Mutating a nanobody against ribosomal protein uS11

The target was uS11, a protein of the small ribosomal subunit. The site was a patch of strands, helices and adjoining loops that mixed hydrophobic, acidic and basic side chains.

Target sequence: MSKKAKVRKNVVRGIVHVRATSNNTIVTITDMNGETVCWDSAGTMGFKGARKSTPFAATRAGESSGQKARKIGMSEVEVRIRGSGSGRESAVNGLVSTGLRVTAIEDHTPVPHNGCRPAKRRRV

Starting nanobody sequence: DVQLQASGGGSVQAGGSLRLSCVASQNKVEDMSMGWYRQVPGSQRERVALIAFDRTKYAGSVEGRFTISRDNAKNSIYLQMNNLKPEDSAVYYCRAIYYGDYWGQGTQVTVSS

Folding the sequences together gives this model.
Amino acid sequence: MSKKAKVRKNVVRGIVHVRATSNNTIVTITDMNGETVCWDSAGTMGFKGARKSTPFAATRAGESSGQKARKIGMSEVEVRIRGSGSGRESAVNGLVSTGLRVTAIEDHTPVPHNGCRPAKRRRV
Amino acid sequence: DVQLQASGGGSVQAGGSLRLSCVASQNKVEDMSMGWYRQVPGSQRERVALIAFDRTKYAGSVEGRFTISRDNAKNSIYLQMNNLKPEDSAVYYCRAIYYGDYWGQGTQVTVSS
Repeated sequence: MSKKAKVRKNVVRGIVHVRATSNNTIVTITDMNGETVCWDSAGTMGFKGARKSTPFAATRAGESSGQKARKIGMSEVEVRIRGSGSGRESAVNGLVSTGLRVTAIEDHTPVPHNGCRPAKRRRV
Repeated sequence: DVQLQASGGGSVQAGGSLRLSCVASQNKVEDMSMGWYRQVPGSQRERVALIAFDRTKYAGSVEGRFTISRDNAKNSIYLQMNNLKPEDSAVYYCRAIYYGDYWGQGTQVTVSS
């Protein structure tokens, strides 16, 4: 067994669930079976009221939860996003800043129509 | 490999209290994501409480009655279970995540009416 066998213990894959609502951004990190490993939110980072829905608060939630995931040996994640809140992209950016490798991003947001979506929306 | 030893189960009458303990070895509890799960025969294992670094989270059915905590000096996590109900009867397992997924042996909790 070469020294490279020790590298395999740091290849723990997981799933990041980003829920971006008008009131909060919640970042929950799970194993591949969907069991929660760690989490943070704009609220757990100390933001209150309207500030919980800001991109800055979402970035903080992504950074904090991602650092926790790295501490337990997670190195690669798939990201699943739900909700149309403004913190969607910022939470993912916060995750990436921790050194987690994002292997996929999936948008699982239920889509009632395309009214308030960013300009790059593809649904009617 | 992280090893986990759960203990503290037993029989108690409804309204009573028990404290479960889970002692870890081969790694420190403050460096892991940990929790308590329970299982009734014939049902899926259900999450009861999580302690991940500076955060705790509870199943709705136990919130306000159960408290998860960590003692770094004893390298243990605990589940303080107050106001126990017959529906809390189950085998309780502790779990740790640290470069892998580890489970302790179960400890039986039985709550009689």

Nothing was measured in a laboratory: all structures and outcomes were computed. Residues are numbered sequentially along each chain, not by an antibody scheme. Each trial made one mutation in the current lead, the best design up to that point.

The first trial, I97T in CDR3, gave a variant predicted to associate with the target far less readily than the starting design. The binder's Ile97 had rested against target Val37, and with threonine no reliable binding arrangement emerged. The smaller, more polar side chain probably covered that hydrophobic spot poorly.

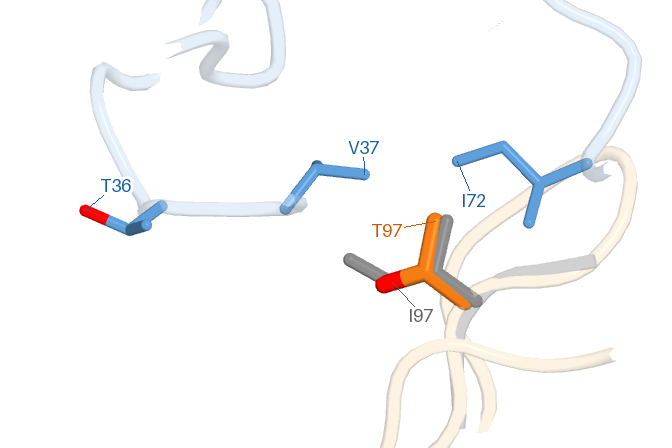
I97T overlaid on the earlier pose near target Thr36, Val37 and Ile72, with the old side chain gray, the new one orange and target residues blue. Only one of the repeated predictions is pictured each time, with dashes for its possible hydrogen bonds; the text counts only contacts that most of the models share.

The framework mutation L50P was predicted to destabilize the complex severely. The binder's Leu50 had lain against target Thr36 and Trp39, whereas the variant could not be placed with confidence. Proline lacks both leucine's reach and a backbone NH, so it may have cost packing and distorted the strand.

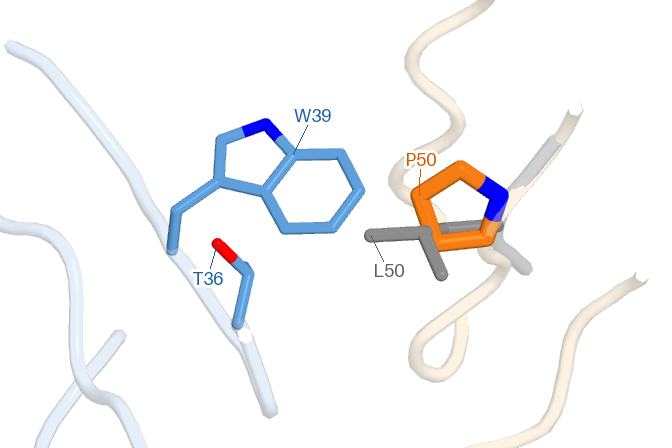
L50P overlaid on the earlier pose beside target Thr36 and Trp39.

If tested, S33I in CDR1 was expected to come out ahead of the current lead. The binder's Ser33 had touched target Val37 and hydrogen-bonded to its backbone. Isoleucine gave up that bond but reached both Val37 and Ile72, suggesting that hydrophobic coverage mattered more here. Meanwhile, the binder's Arg47 exchanged a salt bridge with target Glu35 for a hydrogen bond to the backbone of target Thr36. S33I was carried forward.

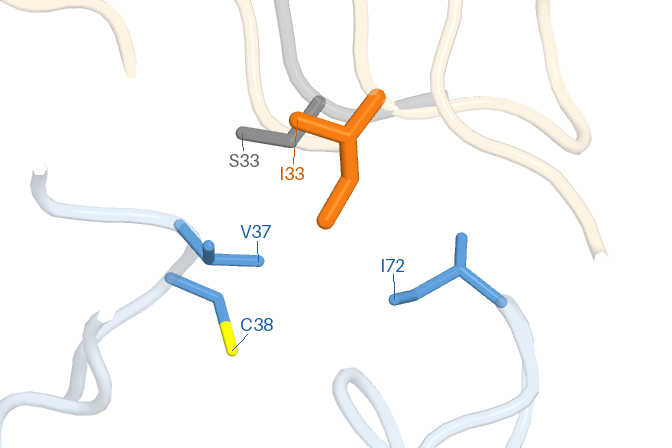
S33I with target Val37, Cys38 and Ile72.

For G100E in CDR3, predicted affinity declined steeply from the new lead. The binder's Gly100 had only grazed target Val7 and Val11, so lost contacts hardly explained why the variant had no convincing bound model. The loop may have needed glycine's small size or backbone freedom.

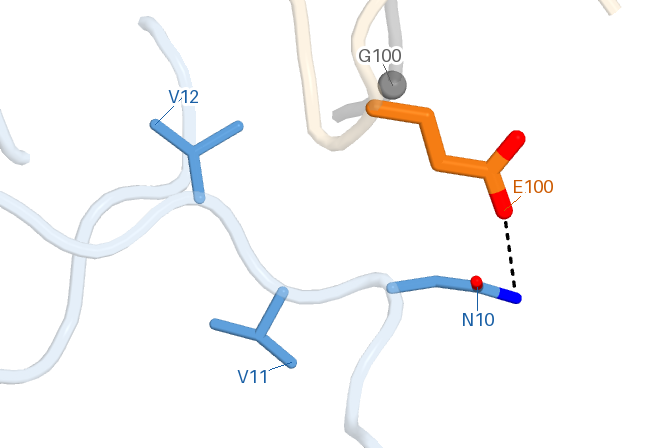
G100E with target Asn10, Val11 and Val12.

With F53E in CDR2, the modelled association deteriorated sharply. The binder's Phe53 had leaned on target Lys68, Lys71 and Ile72. Although glutamate might have paired with the lysines, the variant's position was uncertain. Their hydrocarbon stems, together with Ile72, apparently suited a ring better than a carboxylate.

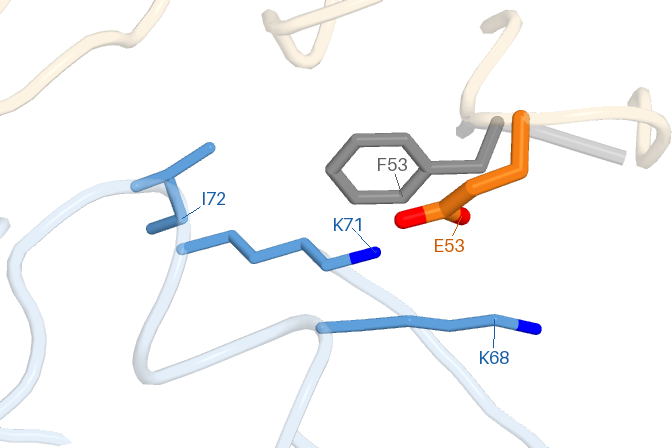
F53E overlaid on the earlier pose beside target Lys68, Lys71 and Ile72.

Binding of the CDR2 variant R55Y was computed to be much weaker than that of the current lead. Despite the like charge of target Lys68 nearby, the binder's Arg55 had formed a salt bridge with target Asp40, hydrogen-bonded to Thr44 and packed against Trp39 and Thr44. Tyrosine yielded no dependable complex, plausibly because a neutral ring could not reproduce that polar network.

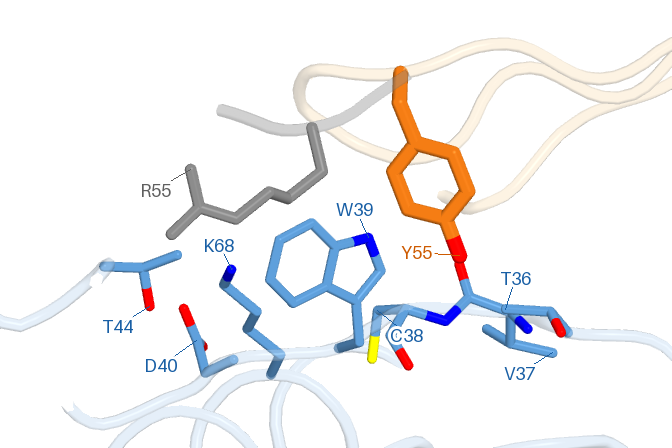
R55Y with target residues including Trp39, Asp40, Thr44 and Lys68.

The CDR3 variant Y99N was predicted to associate less readily than the current lead. Asparagine kept the main-chain hydrogen bond to target Ile72 but lost tyrosine's packing against target Lys4, Val7, Ile72 and Gly73. A new salt bridge between the binder's Asp31 and target Lys71 apparently did not compensate.

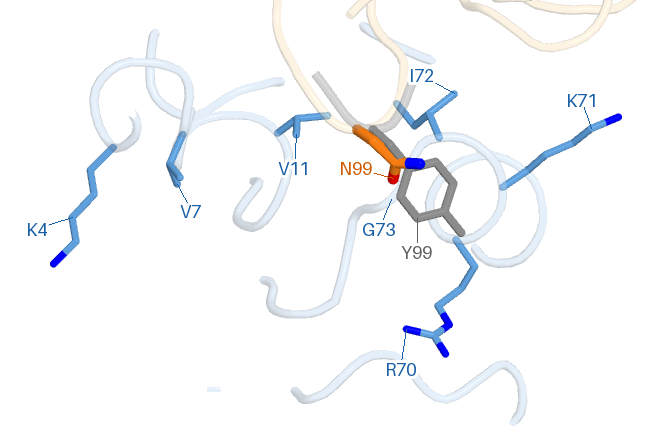
Y99N with target residues including Lys4, Val7, Lys71, Ile72 and Gly73.

R95N, at the base of CDR3, greatly destabilized the modelled complex. In the current lead, the binder's Arg95 formed a salt bridge with target Glu35. Short, neutral asparagine could not supply that pairing, which may be why no trustworthy binding mode was found.

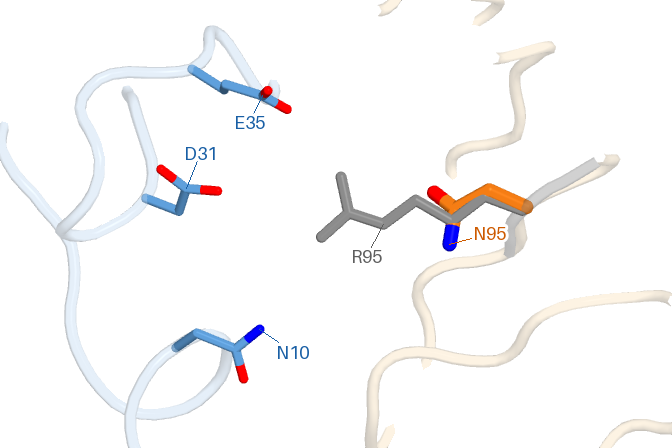
R95N overlaid on the earlier pose near target Asn10, Asp31 and Glu35.

L50A was expected to finish far behind the current lead in a binding test. With the binder's leucine no longer covering target Thr36 and Trp39, the placement became unreliable. Since alanine lacks proline's backbone constraints, lost side-chain bulk offered a common explanation for both results.

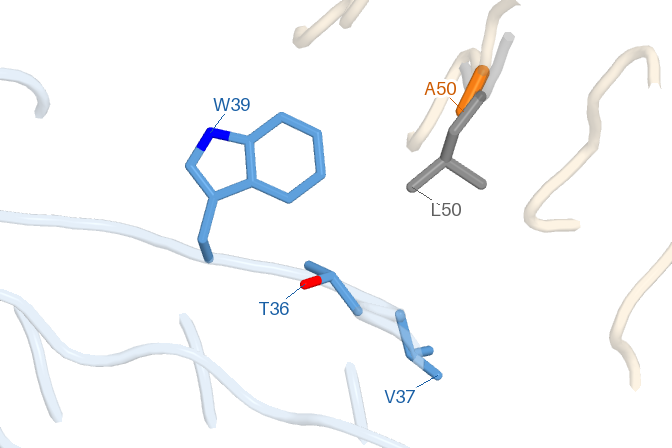
L50A with target Thr36, Val37 and Trp39.

F53Y brought a decline in predicted affinity. Tyrosine stayed against target Lys68 and Lys71 and added a hydrogen bond to the Lys68 backbone, but lost phenylalanine's contact with Ile72. The binder's Leu50 also parted from target Trp39, and its Ala52 from target Cys38. Accommodating the hydroxyl may have loosened the neighboring packing.

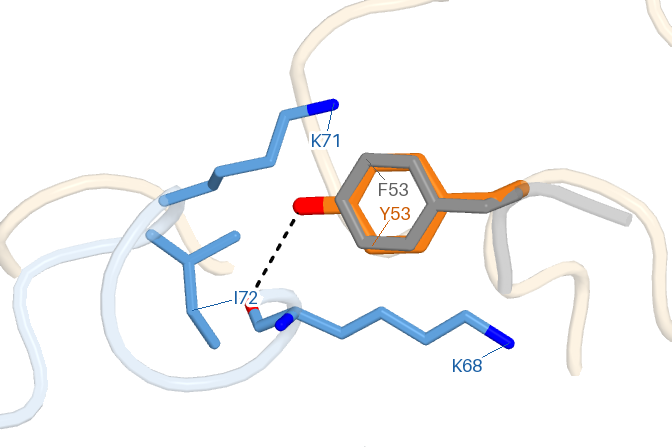
F53Y with target Lys68, Lys71 and Ile72.

With Y99E, the computed association worsened greatly. The binder's Tyr99 had provided broad packing and a main-chain bond to target Ile72, whereas glutamate left the bound geometry unresolved. Neutral asparagine had cost less, suggesting a penalty for negative charge beyond the loss of the ring.

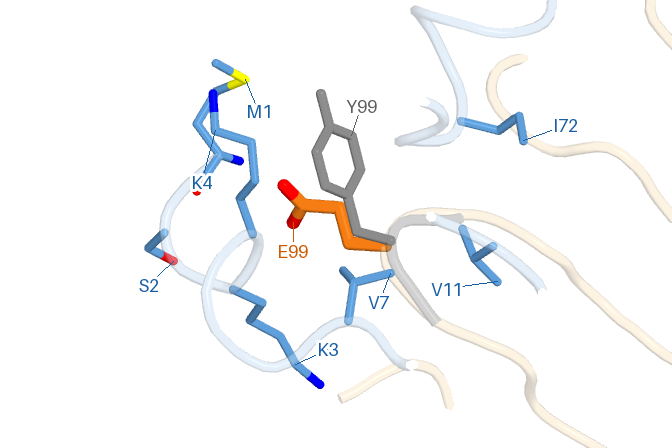
Y99E overlaid on the earlier pose near target residues including Lys4, Val7, Val11 and Ile72.

Predicted binding of Y98L, in CDR3, was weaker than that of the current lead. The binder's Tyr98 had pressed against target Ile72, while leucine merely brushed Lys71 and Ile72. Contact between the binder's Leu50 and target Trp39 also disappeared. The larger ring probably helped seat the nanobody.

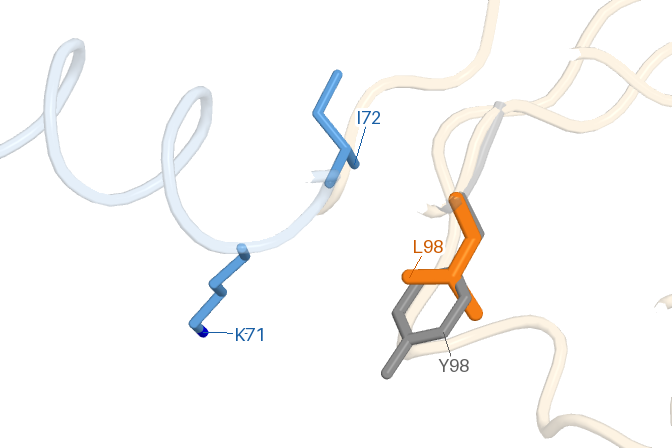
Y98L with target Lys71 and Ile72.

The I97R variant was predicted to associate more readily than the current lead. In that lead, the binder's Ile97 touched target Val11 and Ile72. Arginine instead lay against target Asp31 and Val37 and formed salt bridges with target Asp31 and Glu35. Unlike threonine, it seemed long enough to offer both hydrocarbon packing and a polar tip that reached the acidic patch. I97R joined S33I in the lead.

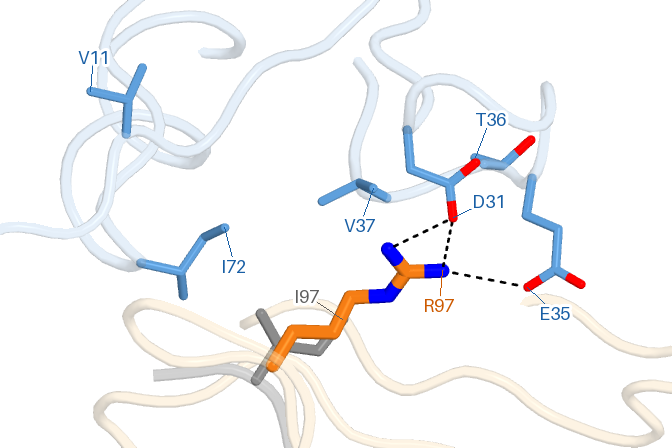
I97R with target residues including Val11, Asp31, Glu35, Val37 and Ile72.

Y99D was computed to destabilize the complex drastically. In the new lead, the binder's Tyr99 covered target Ile72 and Gly73 and retained its main-chain bond. Aspartate, like glutamate, gave no credible bound arrangement, reinforcing the inference that an acid was ill suited to this position.

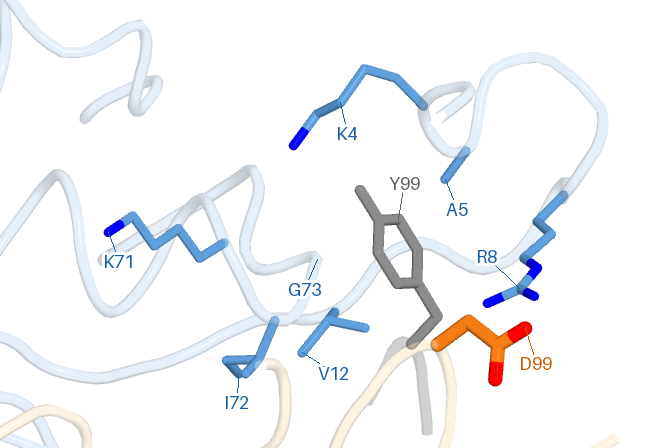
Y99D overlaid on the earlier pose near target residues including Lys4, Arg8, Ile72 and Gly73.

Put to a test, Y99W would be expected to fall behind the current lead. Tryptophan preserved tyrosine's main-chain bond to target Ile72 and its packing against Ile72 and Gly73, while the binder's Asp31 gained packing and a salt bridge with target Lys71. These contacts did not explain the decline.

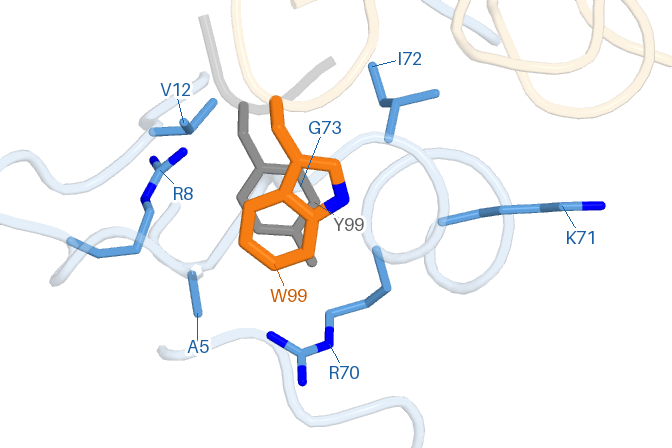
Y99W with target residues including Lys71, Ile72 and Gly73.

For L50F, predicted affinity showed little departure from the current lead. Phenylalanine met target Thr36 and Trp39 as leucine had, consistent with a need for hydrophobic bulk that either could meet. Leucine was retained.

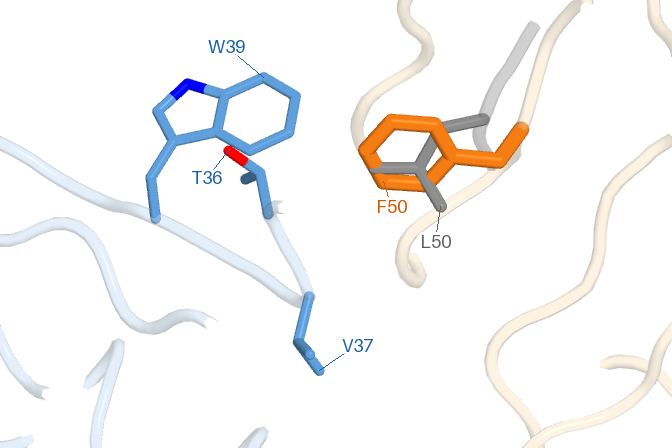
L50F with target Thr36, Val37 and Trp39.

The best design overall was S33I/I97R, which had a confidently modelled interface and was predicted to bind far better than the starting nanobody.

Final sequence: DVQLQASGGGSVQAGGSLRLSCVASQNKVEDMIMGWYRQVPGSQRERVALIAFDRTKYAGSVEGRFTISRDNAKNSIYLQMNNLKPEDSAVYYCRARYYGDYWGQGTQVTVSS

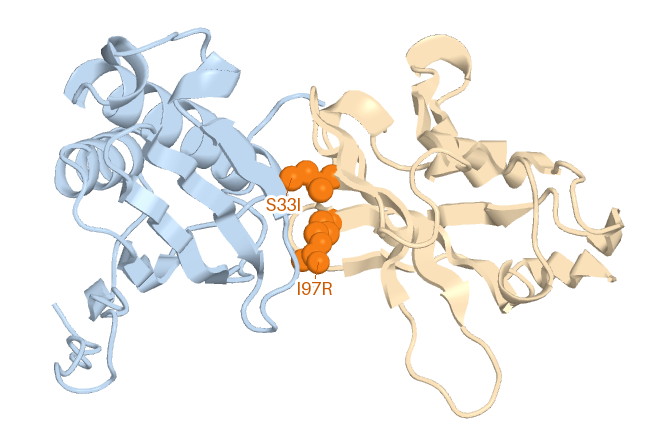
The final complex, with the target pale blue, the binder pale orange and the S33I/I97R side chains as orange spheres.

The predictions favored a binder that covered the target's hydrophobic surface and brought positive charge to its acidic residues. The packing came from isoleucine at binder position 33 against target Val37 and Ile72, leucine or phenylalanine at 50 against Thr36 and Trp39, phenylalanine at 53 along Lys68 and Lys71, and tyrosines at 98 and 99 around Ile72. The charge came from arginines at binder positions 55, 95 and 97, the first paired with target Asp40 and the others with the target's Asp31 and Glu35 patch.

The predictions disfavored acids at binder positions 53 and 99, glutamate in place of Gly100, alanine or proline at 50, threonine at 97, and the neutral replacements tried for Arg55 and Arg95. Leucine at 98 and asparagine at 99 carried smaller penalties, as did even the aromatic exchanges F53Y and Y99W, so the original rings were preferred at all three positions.